Target, a flavin reductase like domain-containing protein from unclassified Elusimicrobiota: MDDLCRALTGGGAFLVVQDPAGKPNPMTIGWGMVGVVWGMPMMTVLVRPSRFTFGLIERAPRWSVCVPLGKMEKALAYCGSHSGRDCDKLARCKLKAAPGLLPEVSVLEGCDLFYECETVHKNDVLRERLASSVRQQYYPAEDFHTLYFGKILYSYAR

Starting design, a 74-residue minibinder: SNPYERVERTFEFEFEGERFRVAVPAPRDLVDSKGERRVLRFFFEKDGKNYLLSIIKEKGRISLEPYNLSKFPQ

Predicted complex (target, then binder):
Amino acid sequence: MDDLCRALTGGGAFLVVQDPAGKPNPMTIGWGMVGVVWGMPMMTVLVRPSRFTFGLIERAPRWSVCVPLGKMEKALAYCGSHSGRDCDKLARCKLKAAPGLLPEVSVLEGCDLFYECETVHKNDVLRERLASSVRQQYYPAEDFHTLYFGKILYSYAR
Amino acid sequence: SNPYERVERTFEFEFEGERFRVAVPAPRDLVDSKGERRVLRFFFEKDGKNYLLSIIKEKGRISLEPYNLSKFPQ
């Protein structure tokens, strides 16, 4: 089984994007894909326009996905339900960030898997292209995600 | 030391009849590892082709597994 798939079904992972001052902001993700597209190893993440991270990832093309396989459950729950707009999630969850291998990327200490990515494409989920069951179940308020396709420049485990 | 510090390492290898010399910023805990298996995968481009280099360190030994991401036309 793909380790990312296990993590996403087991409590999620952190999408980490720096703000303009270079401060890392974590957001819990429960959906994602890893594969090969356009001859590149590719991470796909989804972000709703209502999330604070949306404004960050729109401006910062470099970001990380940090996977805490079977641990950090309280931090995952908190970072999935609270906005970085309203609080410092790192401080609230006692999460420690470290510089990534890629410039302008932060990672979270204590995670097991790390993907350091650079956006090469984004595309909106379109209402008219969704199966009606998916739209009804996941988009009743019509708050469609943007998909961000990040080439994976580095991936590693700790 | 800081295990999240990056340490630049240069790897030389032959692959598909070509010589490669690739500078990789590696995490210090991989560079310093002497026991358990550690893997870093590094994407790079050379001469218009895309490659993925897996750098595997286990029991103090490094092995390299290059892969040509461009070997099939898309």

The site centred on the target strand running from K151 to A157, which paired with binder strand 3 through backbone hydrogen bonds at target L153 and S155. Target G39, M40 and P41 formed one flank, and A98 to L101, V107, E109 and R158 the other.

All structures and outcomes here came from computed predictions of the interface, with no affinity measured. Each variant was made from and compared with the current lead, initially the starting design, and mutations were carried forward only where stated.

## Variant 1: positions 6 and 41

The binder was changed from R to F at position 6 and R to L at position 41. R6 had rested against target L101 and hydrogen-bonded to its backbone, while R41 had paired backbones with target S155. The modelled interaction became far weaker. No reliable binding geometry emerged, and the two mutations' effects could not be separated.

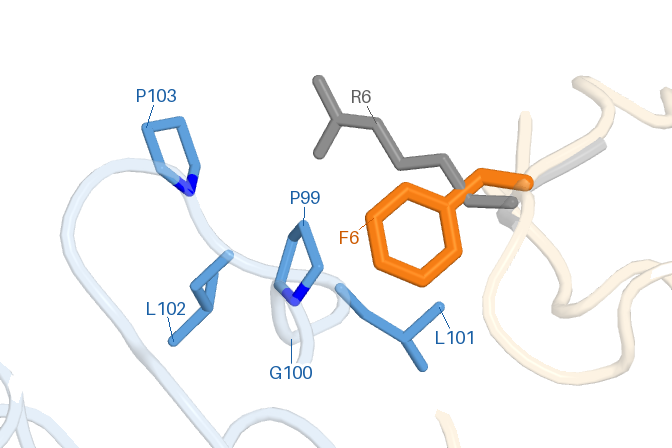
R (gray) to F (orange) at binder position 6, with target P99 to P103 in blue. Dashes in these pictures mark polar contacts in a single prediction; some don't hold up in repeat predictions, and the text doesn't count them.

## Variant 2: position 6

R to M at position 6 altered only the strand 1 residue that met target L101. This was a poorer predicted binder. Its placement was uncertain, but methionine, like phenylalanine, cannot donate a side-chain hydrogen bond, which may explain the loss.

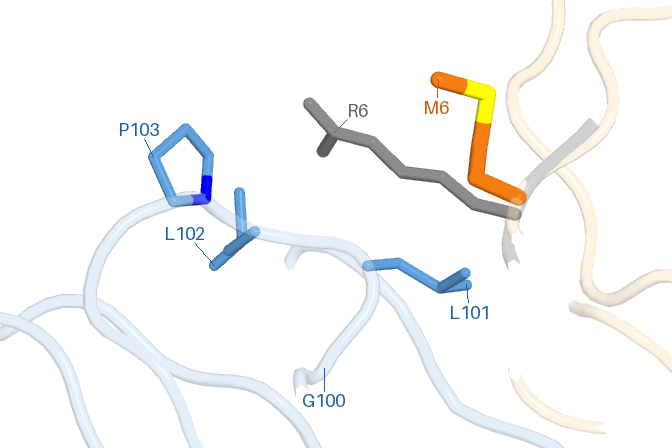
R to M at position 6, beside target G100 to P103.

## Variant 3: position 39

V to L at position 39 enlarged a strand 3 residue that only grazed target S155, Y156 and A157. Predicted binding was essentially unchanged. Leucine made the same marginal contacts, suggesting that the extra carbon had little to engage.

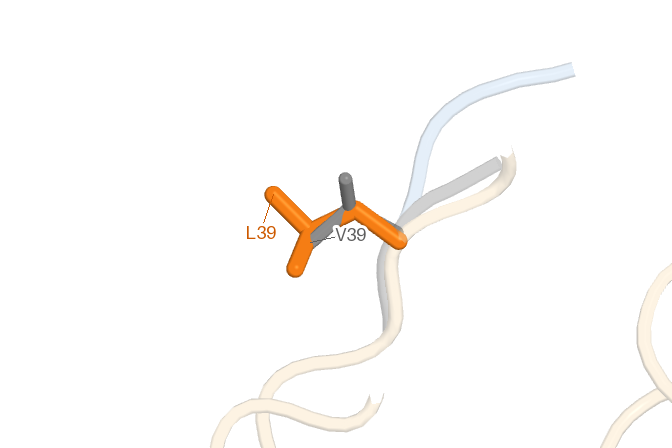
V to L at position 39, with no target residue near enough to draw.

## Variant 4: position 40

L to S at position 40 shortened a strand 3 side chain lying against target Y154 and Y156. The modelled interaction held steady. Serine retained the Y156 contact, although binder D29 lost its salt bridge to target R158. Strand 2 may have compensated: binder V24 now met target Y154, and binder P25 gained contact with L101 and a backbone hydrogen bond to Y154.

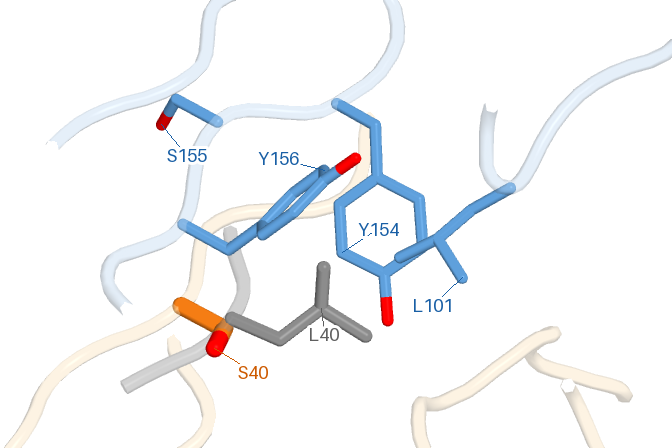
L to S at position 40, near target L101, Y154 and Y156.

## Variant 5: position 4

Y to D at position 4 replaced a loop tyrosine that nestled among target A98, V107, E109 and R158 and hydrogen-bonded to the G110 backbone. The mutation was predicted to destabilize the complex. The new contacts were unresolved, but aspartate probably covered less surface and brought negative charge near target E109.

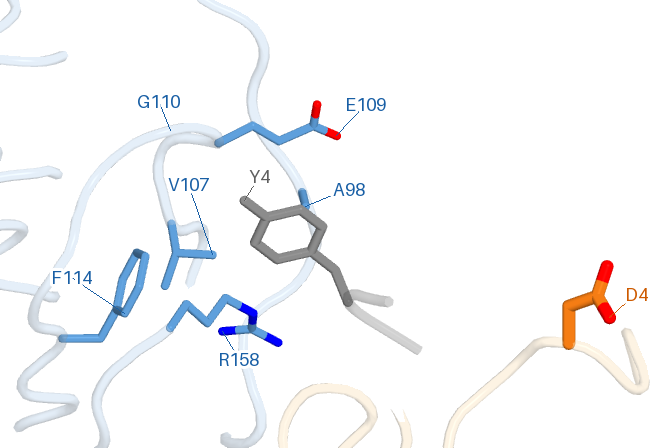
Y to D at position 4, overlaid on the lead's pose among target A98, V107, E109 and R158.

## Variant 6: position 50

N to L at position 50 exchanged a strand 4 amide that hydrogen-bonded to the backbone of target G39. A large predicted loss followed, and the binder could not be placed reliably. Leucine is similar in size but nonpolar, so the missing hydrogen bond was a plausible cause.

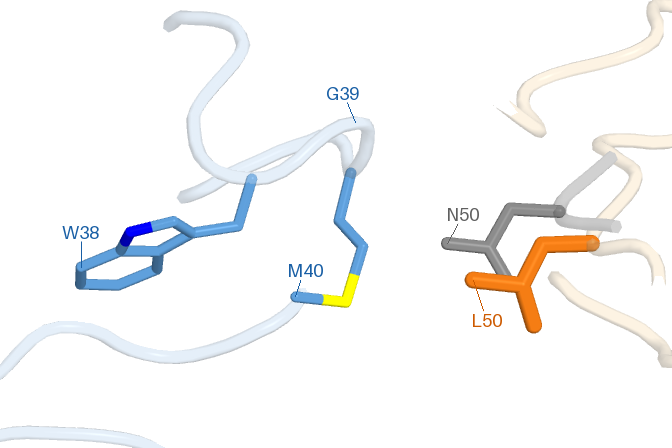
N to L at position 50, beside target W38, G39 and M40.

## Variant 7: position 49

K to R at position 49 involved a strand 4 residue with no persistent target contact. The variant was expected to bind about as well as the current lead. Arginine kept the positive charge and likewise found no stable partner.

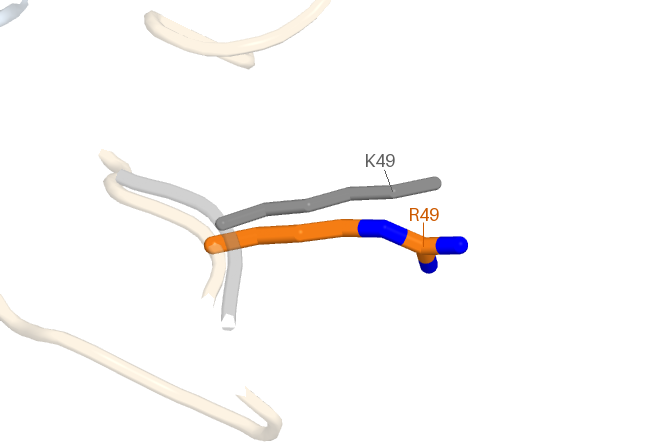
K to R at position 49, with no target residue within drawing range.

## Variant 8: position 4

Y to E at position 4 removed the ring lying between target A98, V107, E109 and R158. The result was expected to be a weaker binder, and its orientation was unsettled. That both acids fared poorly suggested that extra length could not offset the lost ring or added charge.

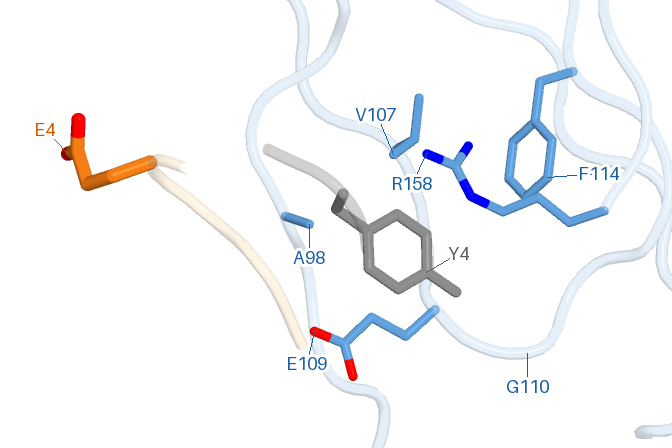
Y to E at position 4, overlaid on the lead's pose near target A98, V107, E109 and R158.

## Variant 9: position 52

L to D at position 52 put a charge on strand 4, where leucine had brushed target P41. There was no appreciable predicted gain or loss. Aspartate made no lasting contact, implying that the original one contributed little.

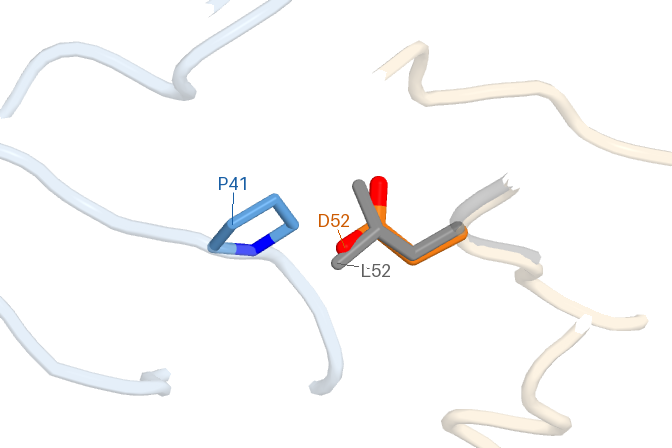
L to D at position 52, near target P41.

## Variant 10: position 45

E to W at position 45 replaced a strand 3 glutamate in slight contact with target K151. The modelled interaction weakened. No dependable structure showed why, though the bulky, neutral ring may have fitted poorly or sacrificed an attraction to the lysine.

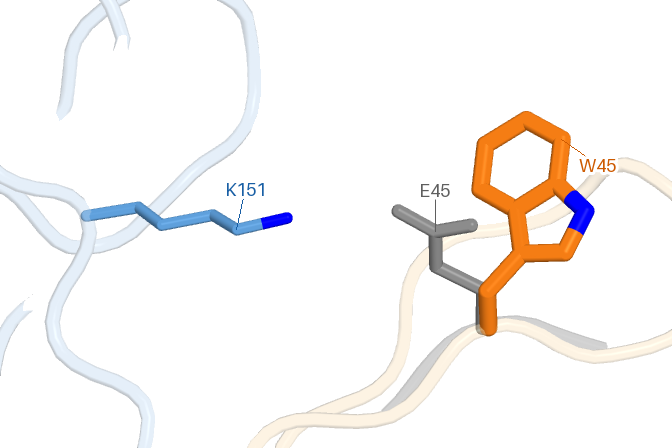
E to W at position 45, beside target K151.

## Variant 11: position 43

F to L at position 43 trimmed a strand 3 residue that sat against target M40, P41 and L153 and paired backbones with L153. The predicted stability of the complex stayed about the same. Leucine preserved these contacts and also reached target K151, so the hydrophobic patch apparently did not require an aromatic ring.

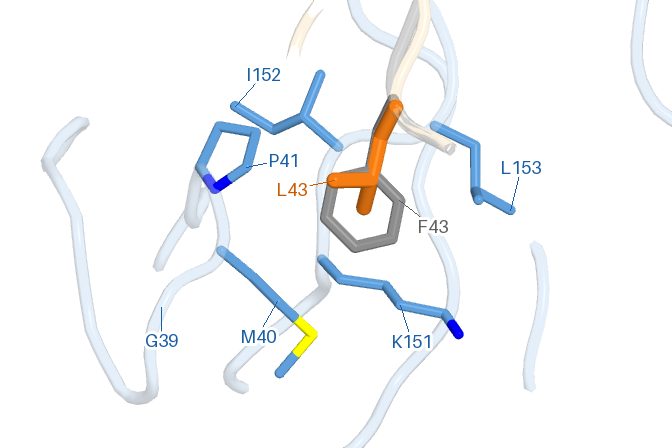
F to L at position 43, among target M40, P41, K151 and L153.

## Variant 12: positions 4 and 50

Y to M at position 4 was combined with N to D at position 50. Y4 had covered the patch around target V107, and N50 had bonded to the target G39 backbone. This was a much poorer predicted binder, with no trustworthy placement. Methionine lacks the ring and hydroxyl, and aspartate the amide's hydrogen-bond donor, so either could have contributed.

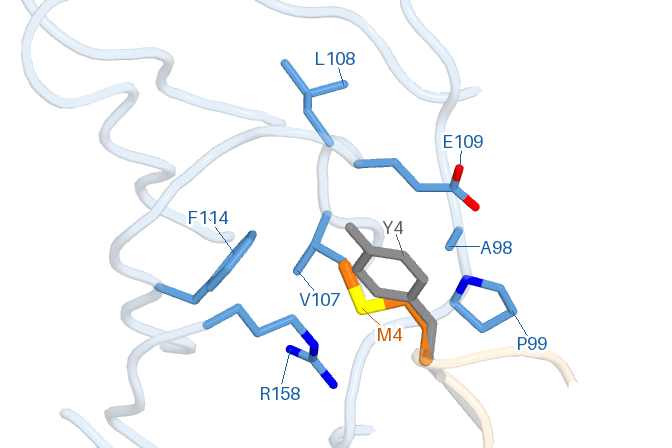
Y to M at position 4, near target A98, V107, E109 and R158.

## Variant 13: position 27

P to Y at position 27 replaced a strand 2 proline that leaned on target L101. The modelled interaction became far stronger, and this variant became the current lead. Tyrosine lay against target G100, L101 and Y156 and hydrogen-bonded to both Y156 and the P99 backbone. Bridging the target's loop and strand probably outweighed the loss of the hydrogen bonds from binder Y4 and R6 to target G110 and L101, respectively.

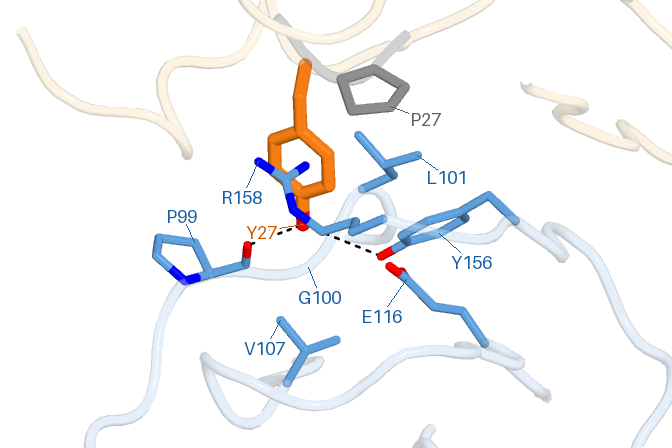
P to Y at position 27, among target P99, G100, L101 and Y156.

## Variant 14: positions 40 and 43

L to I at position 40 accompanied F to M at position 43. L40 had contacted target Y154 and Y156, and F43 target M40, P41 and L153. Together they gave a predicted loss. Methionine kept the phenylalanine's contacts, whereas isoleucine only skimmed target S155 and Y156. Binder L30 and L69 gained contact with target Y156 and P41, respectively, and R6 left L101. Poorer packing was possible, but serine had been tolerated at position 40, and neither mutation was tested alone.

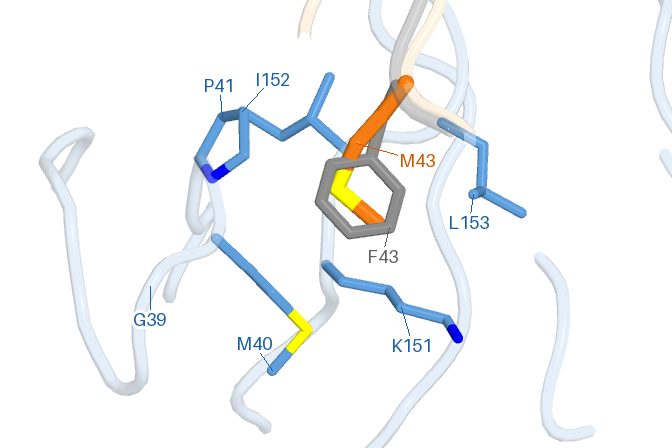
F to M at position 43, beside target M40, P41 and L153.

## Variant 15: positions 25 and 41

P to V at position 25 was paired with R to L at position 41. In the current lead, P25 on strand 2 touched target L101 and Y154, and R41 paired with target S155. The pair was predicted to destabilize the complex. V25 traded its packing for a backbone hydrogen bond to Y154, while L41 kept the pairing and rested on S155. Binder N50 lost its bond to target G39, a possible contributor.

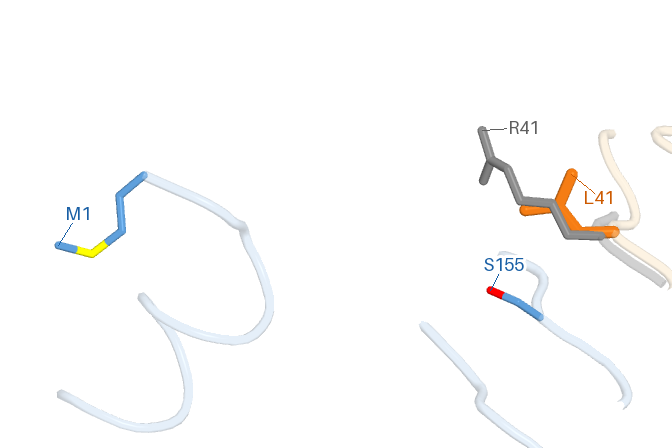
R to L at position 41, near target M1 and S155.

## Variant 16: position 26

A to L at position 26 enlarged a strand 2 residue at the fringe of target L101. The variant was a better predicted binder and took over as the current lead, retaining Y27. Leucine itself still hardly reached L101. Binder R6 gained contact with target P99, binder L40 left target Y154, and binder R38 approached the similarly charged target R158. These shifts did not clearly explain the gain.

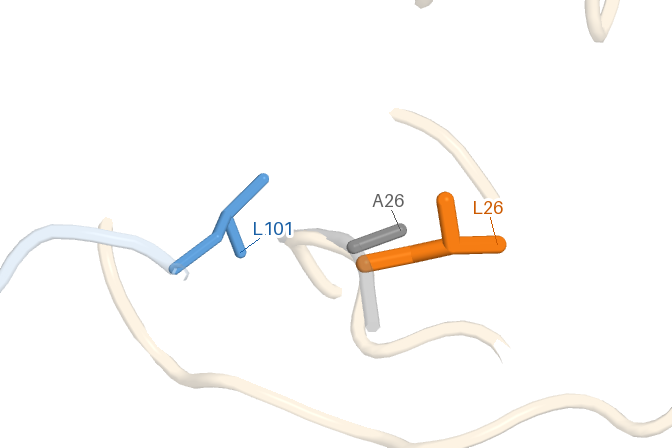
A to L at position 26, near target L101.

## Variant 17: positions 25 and 42

P to V at position 25 and F to Y at position 42 changed two residues, on strands 2 and 3, that contacted target Y154. They were predicted to stabilize the complex, and both were carried forward. V25 met target L101 and hydrogen-bonded through its backbone to Y154. Binder Y42 stayed against Y154, now joined by V24 and L40. Fuller enclosure of that tyrosine probably helped, although neither mutation could be credited alone.

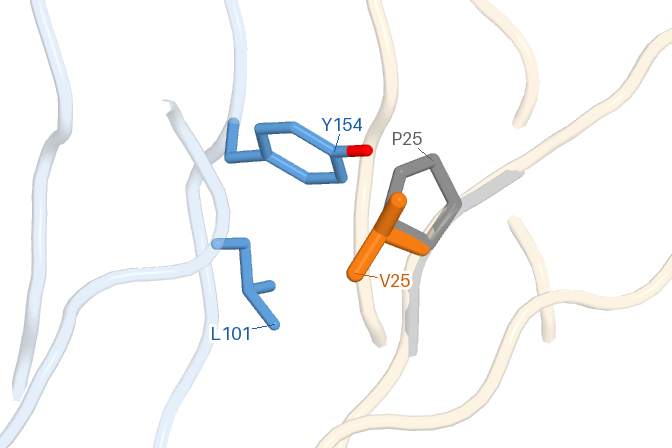
P to V at position 25, with target L101 and Y154.

## Variant 18: positions 39 and 43

V to M at position 39 came with F to R at position 43. V39 had lain at the edge of target S155 to A157, and F43 had covered target M40, P41 and L153. The variant was expected to be a far weaker binder and had no well-defined placement. Since leucine had been tolerated at each position, charge on the hydrophobic patch was the likelier cause, though it was not isolated.

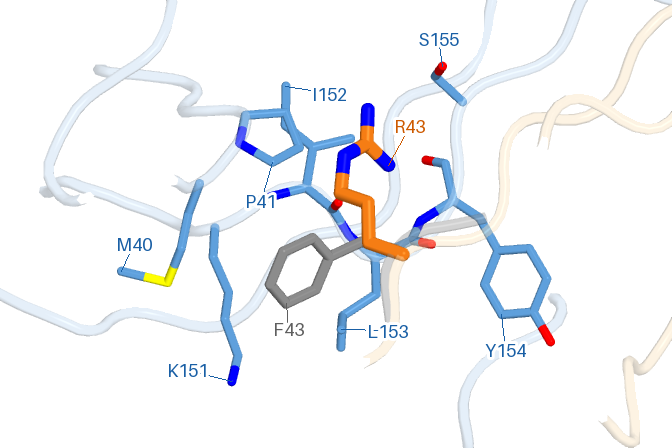
F to R at position 43, overlaid on the lead's pose beside target M40, P41 and L153.

## Variant 19: positions 6 and 52

R to Q at position 6 was joined by L to V at position 52. R6 had by now contacted target P99 and bonded to the G100 backbone, while L52 lightly touched target P41. The modelled interaction grew weaker. Glutamine kept the hydrogen bond but shifted from P99 to L101, and binder V52 and L69 settled against P41. The contacts offered no clear explanation, although every variant lacking R6 had shown a predicted loss.

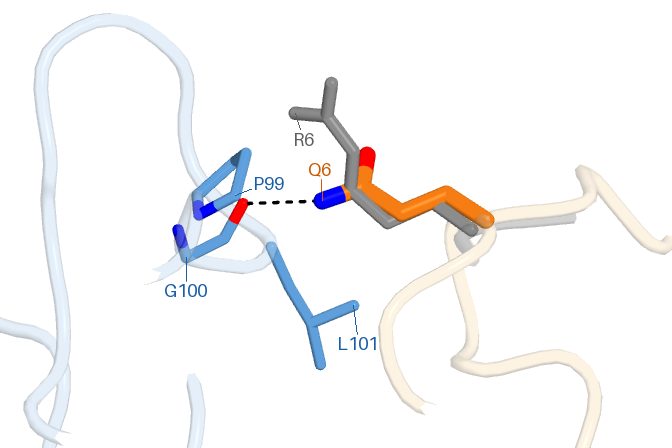
R to Q at position 6, beside target P99, G100 and L101.

## Final design and target preferences

The best predicted binder was variant 17: SNPYERVERTFEFEFEGERFRVAVVLYRDLVDSKGERRVLRYFFEKDGKNYLLSIIKEKGRISLEPYNLSKFPQ

It carried V25, L26, Y27 and Y42 and was expected to bind far more strongly than the starting design, with a confidently modelled interface.

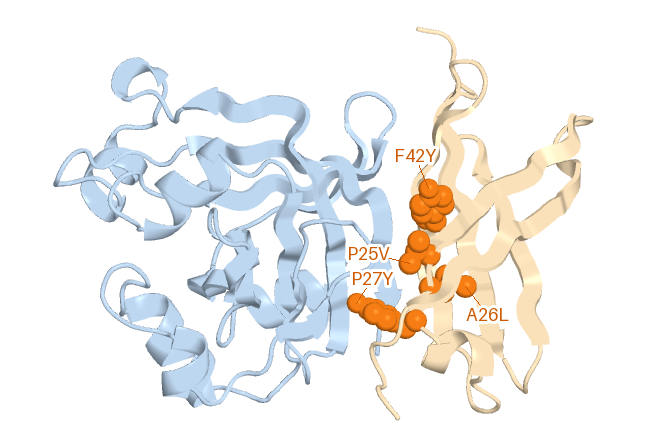
The final complex, with the target pale blue, the binder pale orange and side chains differing from the start as orange spheres.

The predictions favored a binder strand pairing with target S155 and L153 through positions 41 and 43, with phenylalanine or leucine at 43 over the hydrophobic patch. The largest predicted gain came from tyrosine at 27, linking the target's P99 loop to Y156. Nonpolar or aromatic side chains at binder positions 24, 25, 40 and 42 surrounded target Y154, and leucine at 26 helped for unclear reasons.

On the flanks, the models favored tyrosine at 4, arginine at 6, asparagine at 50 and glutamate at 45, which formed a salt bridge with target K151 in the final design. Positions 39, 40, 49 and 52 tolerated the single mutations tried. The predictions argued against acids at 4, nonpolar replacements at 6 or 50, and tryptophan at 45. Arginine at 43 and leucine at 41 also appeared unfavorable, though both were seen only alongside another mutation.